# Side-chain swaps in a minibinder against a DtxR-type protein

## The starting design and its interface

The starting design is a helical minibinder of 79 residues that rests its first and third helices against a largely helical surface of its target, an HTH DtxR-type domain-containing protein from Bacillota. All structures and outcomes here are computed predictions, and none has been tested experimentally.

Target sequence: MRTRESEEMYLETILLLKKKKGNVRSVDVVEELGYAKSSVSRAVNLLIQKGYVNMDRNGDLTLTASGEEKASSVFERHYYITRALIKIGADAALAEANACRIEHVVSDDMFELIKKFAACD

Starting binder sequence: MQAFLPKLVIEVYREAFVAESEEEIREIKRRAEERIERFAREQGLSPEQERELKEEFRAAFPMTLRFIERHRRLLRGNQ

Structure prediction before any mutation:
Amino acid sequence: MRTRESEEMYLETILLLKKKKGNVRSVDVVEELGYAKSSVSRAVNLLIQKGYVNMDRNGDLTLTASGEEKASSVFERHYYITRALIKIGADAALAEANACRIEHVVSDDMFELIKKFAACD
Amino acid sequence: MQAFLPKLVIEVYREAFVAESEEEIREIKRRAEERIERFAREQGLSPEQERELKEEFRAAFPMTLRFIERHRRLLRGNQ
């Protein structure tokens, strides 16, 4: 997994699929995303290795607690980037629209600085 | 106090992301407001402080739903 966006995308896709159906396998992820089977297989195996995903004997995928937290990280980014943009002077609509453009490309290190700024009273 | 509302809103984002119906969304909103009420009691907040938290949450809630809908579409159209 080479980018933050890719890992979150797979985990979020598994979350949505689990809600829609009881069993989610790699083939379901392939169908949902439209990626090559080999790419999905490598990504899922890496996510298992990192402790974000479990696979049972039937190939059923579930997210671990850390996987759910990783999948949710974009929500934290959206919240704090929006607040930071408001703090520098943007109105709510401008801030939200631009937070959506920024949140998936900002590095983890830069986001931590943005979060600290947004949280500062 | 300063960390409570951000944590609440982020958890609401997470819950709404997997919600399948308007009924689930209404329940998510109701539970979030109950959490504000509990927080206010535990921290000894004034009625005015509690009302301000609820108003801020209620103002943000429609935008939360729009963000979740937009985010889901981006996942599907990952192009």

On binder helix 1, Pro6, Val9, Ile10 and Tyr13 gather around target Tyr79, while Tyr13, Arg14 and Phe17 meet target Phe75. On binder helix 3, Phe67 lies against target Phe75 and His78, and His71 forms a hydrogen bond with target Glu12. Each step is compared with the running best, initially this design. Swapped residues always belong to the binder, and target residues are marked as such.

## Helix 1 and the rim of the interface

The model suggests that swapping Arg14 to Pro and Phe17 to Asp leaves affinity for the target lower than before. Arg14 originally lies against target Ser72 and Phe75, and Phe17 against target Glu12, Leu16 and Phe75. The variant cannot be placed reliably. Proline may distort the helix, and aspartate may be repelled by target Glu12, but their effects are not separated.

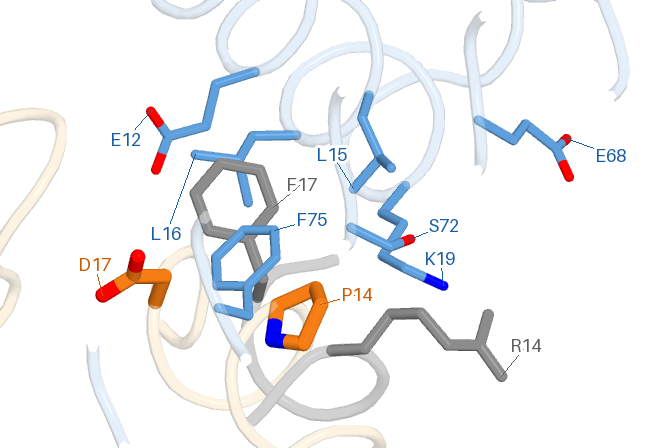
Arg14 to Pro and Phe17 to Asp are shown with old side chains in gray, new ones in orange, and target residues, including Glu12, Leu16, Ser72 and Phe75, in blue. In every panel, a dashed line is a polar contact in that particular model; a bond that most other predictions lack is treated as absent in the text.

Predicted affinity for the Arg14 to Lys variant stays about the same. Lysine keeps the contacts with target Ser72 and Phe75, so another long, positive side chain appears able to fill this role. The running best retains arginine.

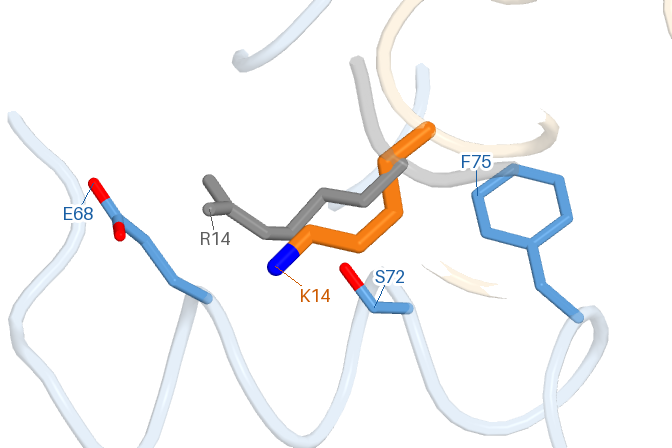
Arg14 to Lys is shown with target Glu68, Ser72 and Phe75.

With Glu24 to Asp, modelled binding to the target is preserved. Glu24, on helix 2, forms a salt bridge with target Lys19, whereas the shorter aspartate makes no lasting contact. This peripheral charge pair seems to contribute little, and the swap is not kept.

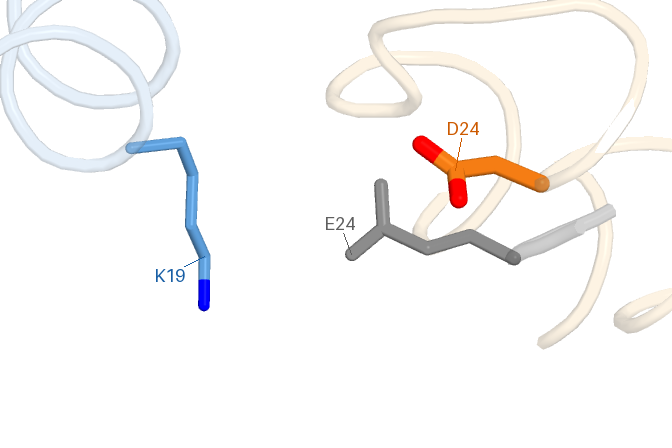
Glu24 to Asp is shown with target Lys19.

In silico, the Glu56 to His variant's affinity is on par with the running best. Glu56, on helix 3, only grazes target Arg83, and histidine finds no consistent partner. Binder Tyr13 also loses contact with target His78, at no evident cost. Glutamate stays.

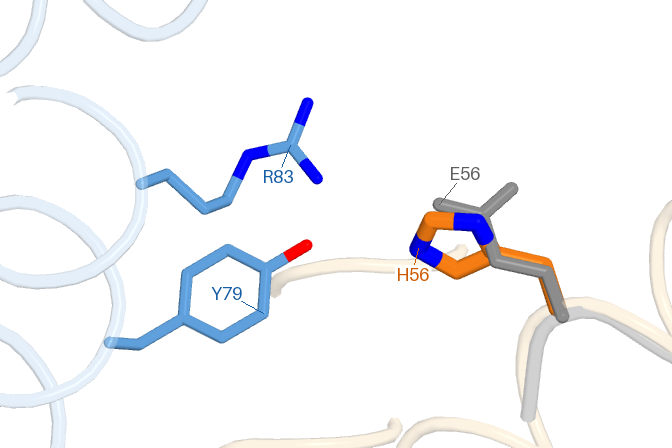
Glu56 to His is shown with target Tyr79 and Arg83.

The model suggests that Ile10 to Trp leaves affinity about where it was. Isoleucine sits against target Glu76 and Tyr79, while tryptophan meets target Ser72 and Phe75 in a shifted pose. Binder Tyr13 gives up target His78 and Tyr79 and gains a hydrogen bond to target Glu12. The interface seems to absorb the larger ring by trading contacts, and the swap is not adopted.

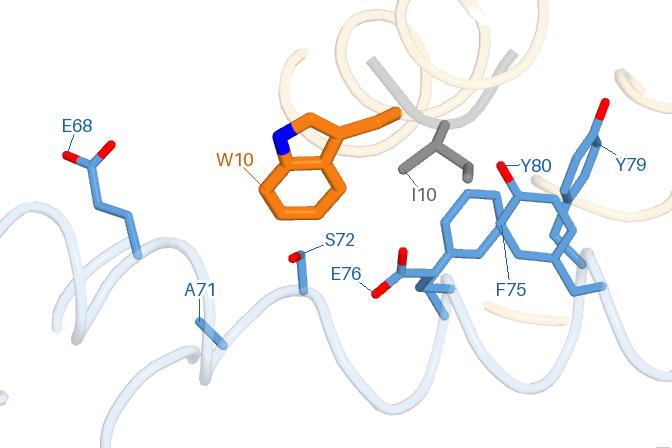
Ile10 to Trp is shown with target residues including Ser72, Phe75, Glu76 and Tyr79.

## The aromatic center and the ends of the helices

Predicted affinity for the variant combining Tyr13 to Ile and Met63 to Leu stays about the same. Tyr13 reaches target Phe75, His78 and Tyr79, of which isoleucine keeps only Phe75. On helix 3, leucine meets target Ala92 and Glu96 just as methionine does. An aromatic ring at position 13 thus looks dispensable in this pairing, though neither swap is carried forward.

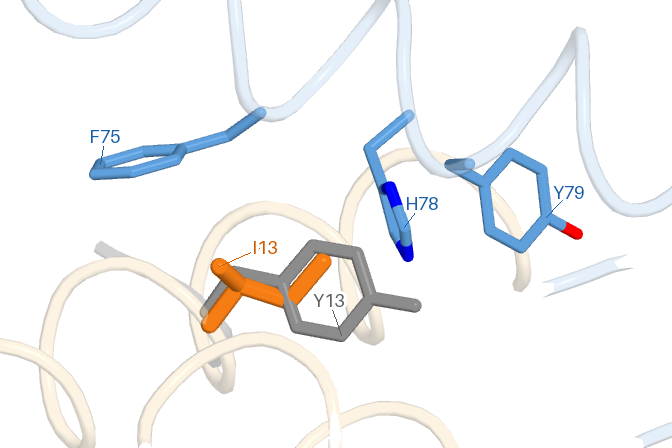
Tyr13 to Ile is shown with target Phe75, His78 and Tyr79.

With Leu75 to Lys, computed binding is preserved. Near the end of helix 3, leucine's contacts with target Met9 and Glu12 give way to a hydrogen bond from lysine to target Thr13. Elsewhere, binder Met63 gains target Thr82, and binder Glu24 loses its salt bridge. These and other gains and losses may offset one another, and leucine stays.

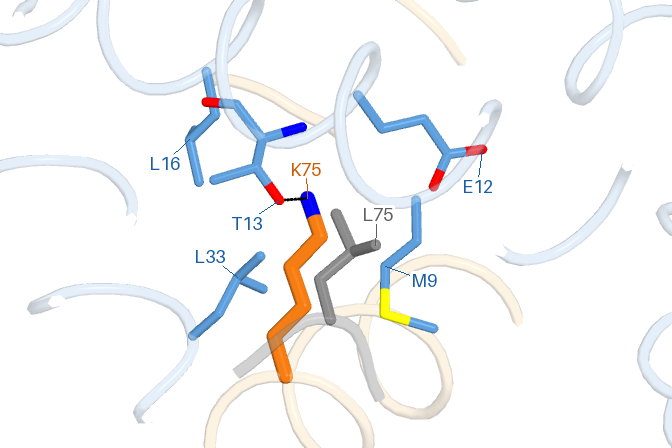
Leu75 to Lys is shown with target residues including Met9, Glu12 and Thr13.

In silico, the Gln2 to Arg variant's affinity is level with the running best. At the start of helix 1, either side chain only brushes target Asp121. Opposite charges could attract here, but no salt bridge forms, and the swap is not retained.

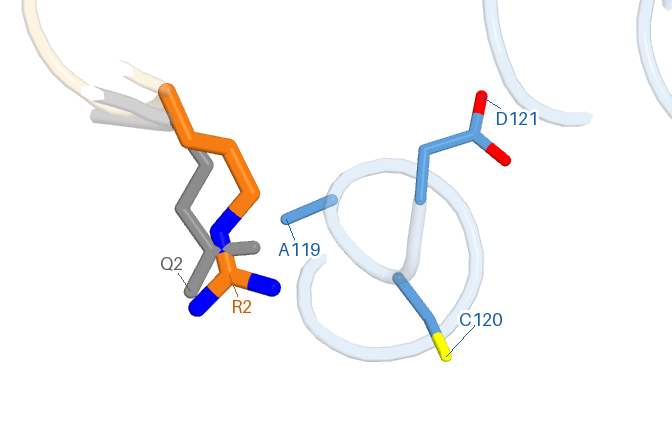
Gln2 to Arg is shown with target Ala119, Cys120 and Asp121.

The model suggests that Phe67 to His together with Arg70 to Leu leaves affinity lower than before. In the running best, Phe67 nestles among target Phe75, His78, Cys100 and Glu103, and Arg70 touches target Cys100. The variant has no well-defined binding position. A more polar ring may suit the aromatic patch less well, or the positive charge may be missed near target Glu103.

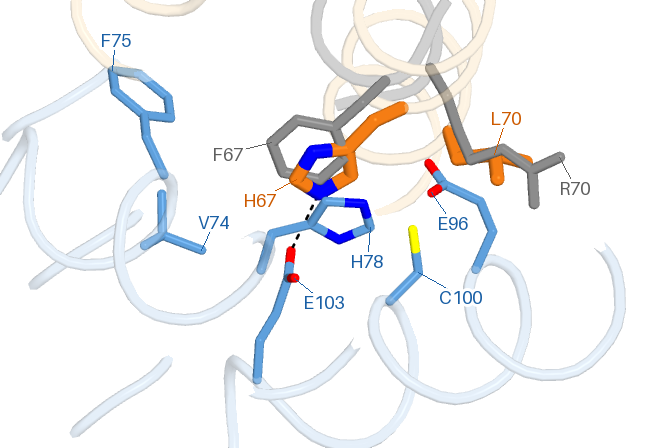
Phe67 to His and Arg70 to Leu are shown with target residues including Phe75, His78, Cys100 and Glu103.

Predicted affinity for the variant with Tyr13 to Trp and Arg70 to Ile goes down. The original residues contact the target's aromatic patch and its Cys100, respectively, and the new arrangement is too uncertain to describe. Tryptophan might crowd the patch, while isoleucine removes arginine's reach and charge. Either swap could be responsible.

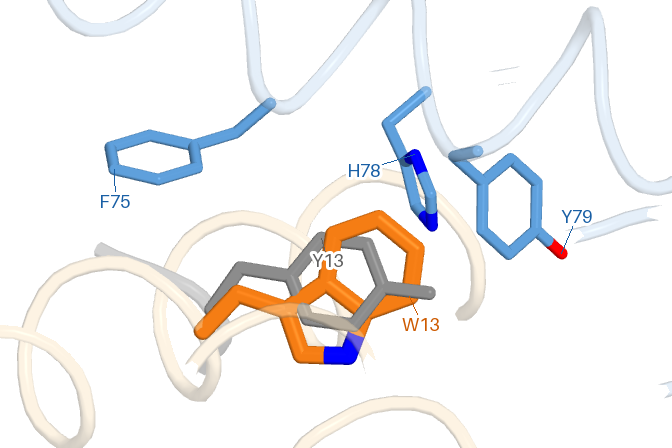
Tyr13 to Trp is shown with target Phe75, His78 and Tyr79.

With Arg14 to Ser, predicted binding is impaired, and the model does not settle on a placement. Serine is probably too short to cover target Ser72 and Phe75 as arginine does. Since lysine is tolerated, length, positive charge or both appear useful here. The starting design remains the running best.

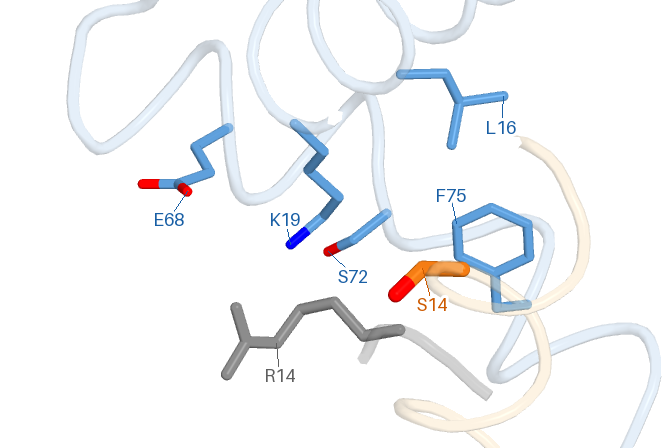
Arg14 to Ser is shown with target residues including Glu68, Ser72 and Phe75.

## Helix 3 and the C-terminal tail

In silico, the Met63 to Lys variant's affinity improves greatly over the running best. Methionine lies against target Ala92 and Glu96, whereas lysine only skims Glu96. Contacts change on helix 1 as well: binder Val9 and Ile10 gain target Phe75, Ile10 leaves target Tyr79, and Tyr13 trades target His78 and Tyr79 for target Ser72. Attraction to the nearby acid or this rearrangement may help, but lysine's slight contact does not explain so large a gain. The variant becomes the running best.

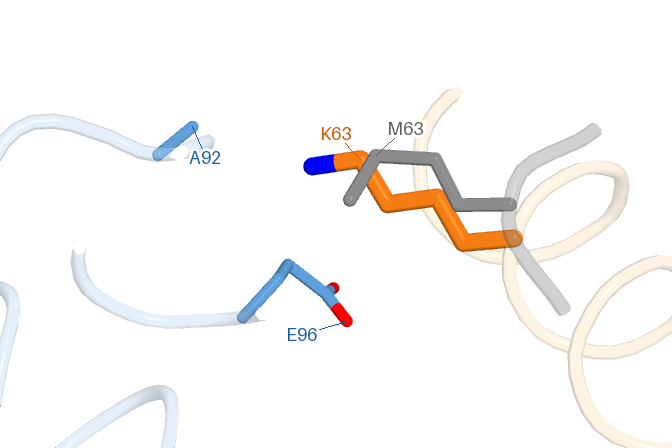
Met63 to Lys is shown with target Ala92 and Glu96.

The model suggests that Glu56 to Asp with Arg70 to Glu leaves affinity far lower than before. In the running best, Glu56 now forms a salt bridge with target Arg83, and Arg70 lightly touches target His78 and Cys100. No dependable pose emerges for the variant. Aspartate may be too short for the bridge, and glutamate at position 70 may be repelled by target Glu103.

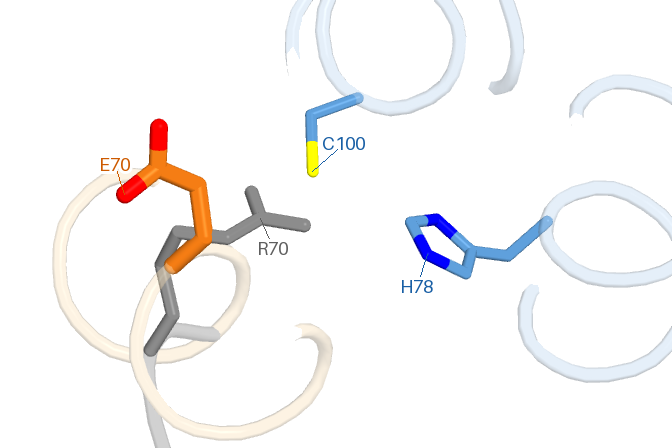
Arg70 to Glu is shown with target His78 and Cys100.

Predicted affinity for the Asn78 to His variant goes down sharply. Asparagine, in the binder's tail, has no stable partner, while histidine reaches target Met9. Binder Val9 and Ile10 lose target Phe75, and Ile10 and Tyr13 return to target Tyr79. This largely reverses the rearrangement seen with Lys63, which may outweigh the added contact.

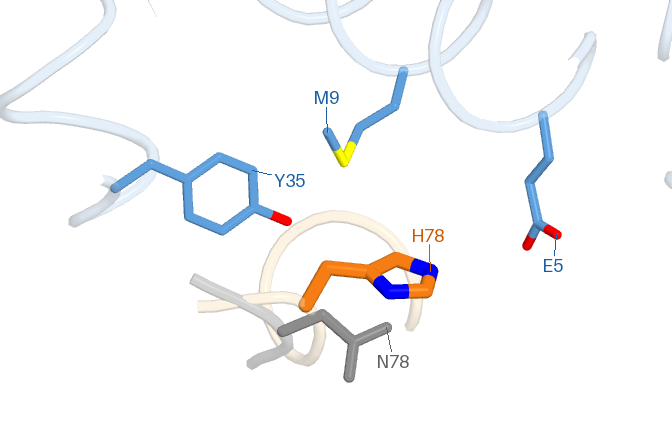
Asn78 to His is shown with target Glu5, Met9 and Tyr35.

With His71 to Met, modelled binding is severely impaired. Histidine hydrogen-bonds to target Glu12 and touches target Val74. Methionine cannot supply that bond and instead meets target Glu5 and Met9 as the binder shifts. The polar contact may therefore help hold helix 3 in position.

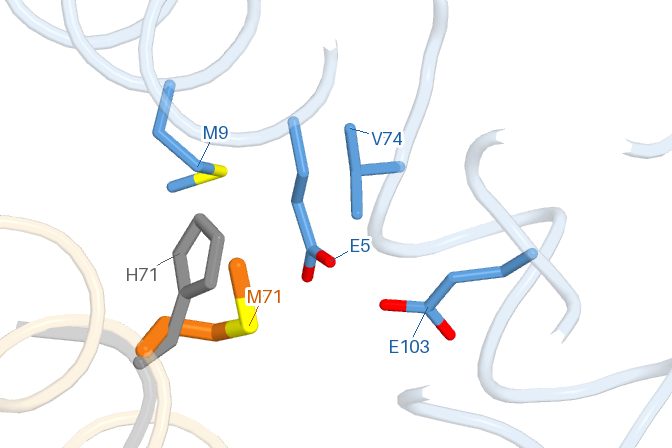
His71 to Met is shown with target Glu5, Met9, Val74 and Glu103, with the old binder overlaid on the new pose.

## The start of helix 1 and the middle of helix 3

In silico, the Pro6 to Asp variant's affinity improves over the running best. Aspartate keeps proline's contacts with target Tyr79 and Tyr80, and adds a hydrogen bond to target Tyr79 and a salt bridge with target Arg83. That arginine also gains contact with binder Gln2 and loses its bridge to binder Glu56. The new polar interactions plausibly outweigh the loss, and Asp6 joins Lys63 in the running best.

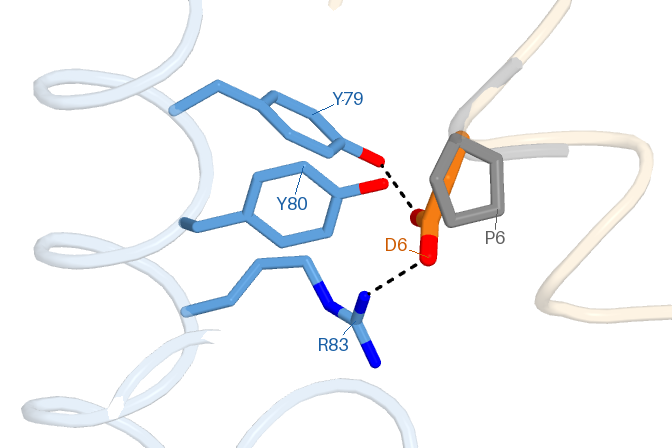
Pro6 to Asp is shown with target Tyr79, Tyr80 and Arg83.

The model suggests that Asp6 to Asn with Phe67 to Asp leaves affinity much lower than before. The variant's position on the target is unresolved. Asparagine lacks the charge that pairs with target Arg83, and aspartate puts a charge where a ring rested on target Val74, Phe75 and His78. Both could be costly, in unknown proportions.

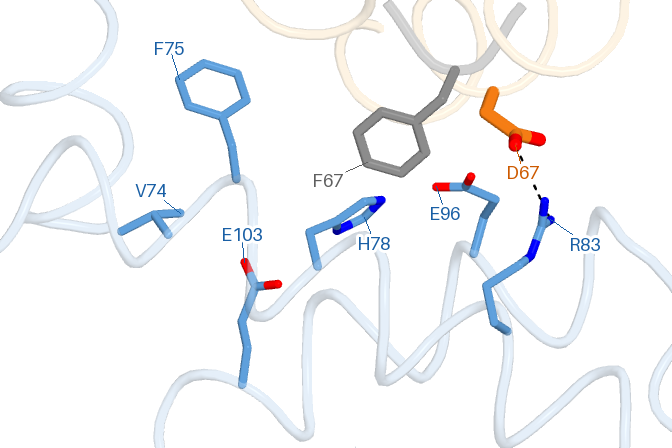
Phe67 to Asp is shown with target residues including Val74, Phe75 and His78.

Predicted affinity for the variant combining Lys63 to Met and His71 to Gln goes up. Where lysine only grazes target Ala92 and Glu96, the restored methionine fits against target Phe75, His78, Thr82 and Glu96. Glutamine keeps the hydrogen bond to target Glu12 but not the contact with target Val74. Binder Arg66 and Arg70 gain salt bridges with target Glu96 and Glu103, respectively. Because lysine outperformed methionine earlier, the preference at position 63 may depend on its surroundings, or Gln71 may compensate for the reversal. Neither swap is isolated here, and both are carried forward.

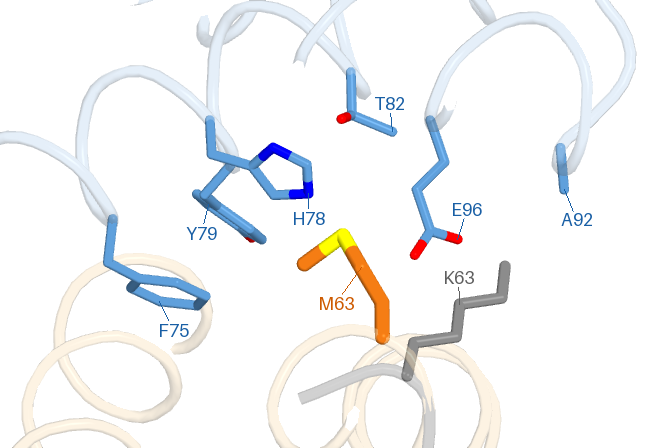
Lys63 to Met is shown with target residues including Phe75, His78, Thr82 and Glu96.

## The interface as a whole

The overall best design differs from the start by Pro6 to Asp and His71 to Gln. Its predicted binding is far better than that of the starting design, and its interface is modelled with confidence.

Final binder sequence: MQAFLDKLVIEVYREAFVAESEEEIREIKRRAEERIERFAREQGLSPEQERELKEEFRAAFPMTLRFIERQRRLLRGNQ

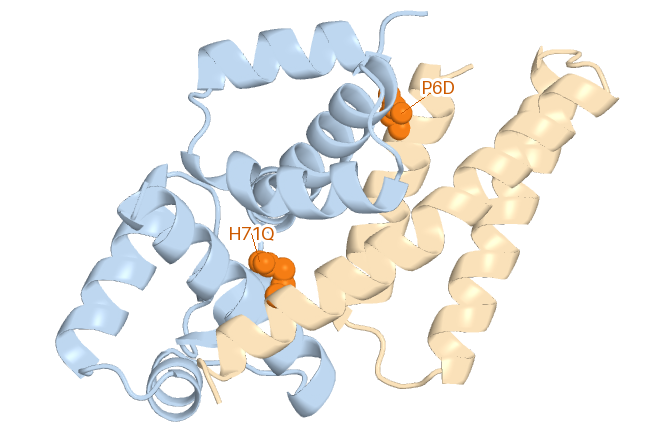
The final complex is shown with the target in pale blue, the binder in pale orange and the side chains that differ from the start as orange spheres.

The predictions favor a binder that surrounds target Phe75 with nonpolar and aromatic side chains, here chiefly Val9, Ile10, Tyr13, Met63 and Phe67, with binder Phe17 and Val18 extending the surface to target Leu16 and Leu15. Around this center, they favor an acid at position 6 for target Tyr79 and Arg83, a long positive side chain at 14, and a hydrogen-bond donor at 71 for target Glu12. Arginines at 66 and 70 complement target Glu96 and Glu103. Position 63 can take methionine or lysine and is best judged alongside the rest of the sequence, while the swaps tried at 2, 10, 24 and 75 make little difference.

The predictions disfavor serine at 14, methionine at 71 and histidine at binder position 78. They also argue against proline at 14, tryptophan at 13, polar replacements for Phe17 or Phe67, and loss of Arg70, although these cautions rest on paired swaps alone.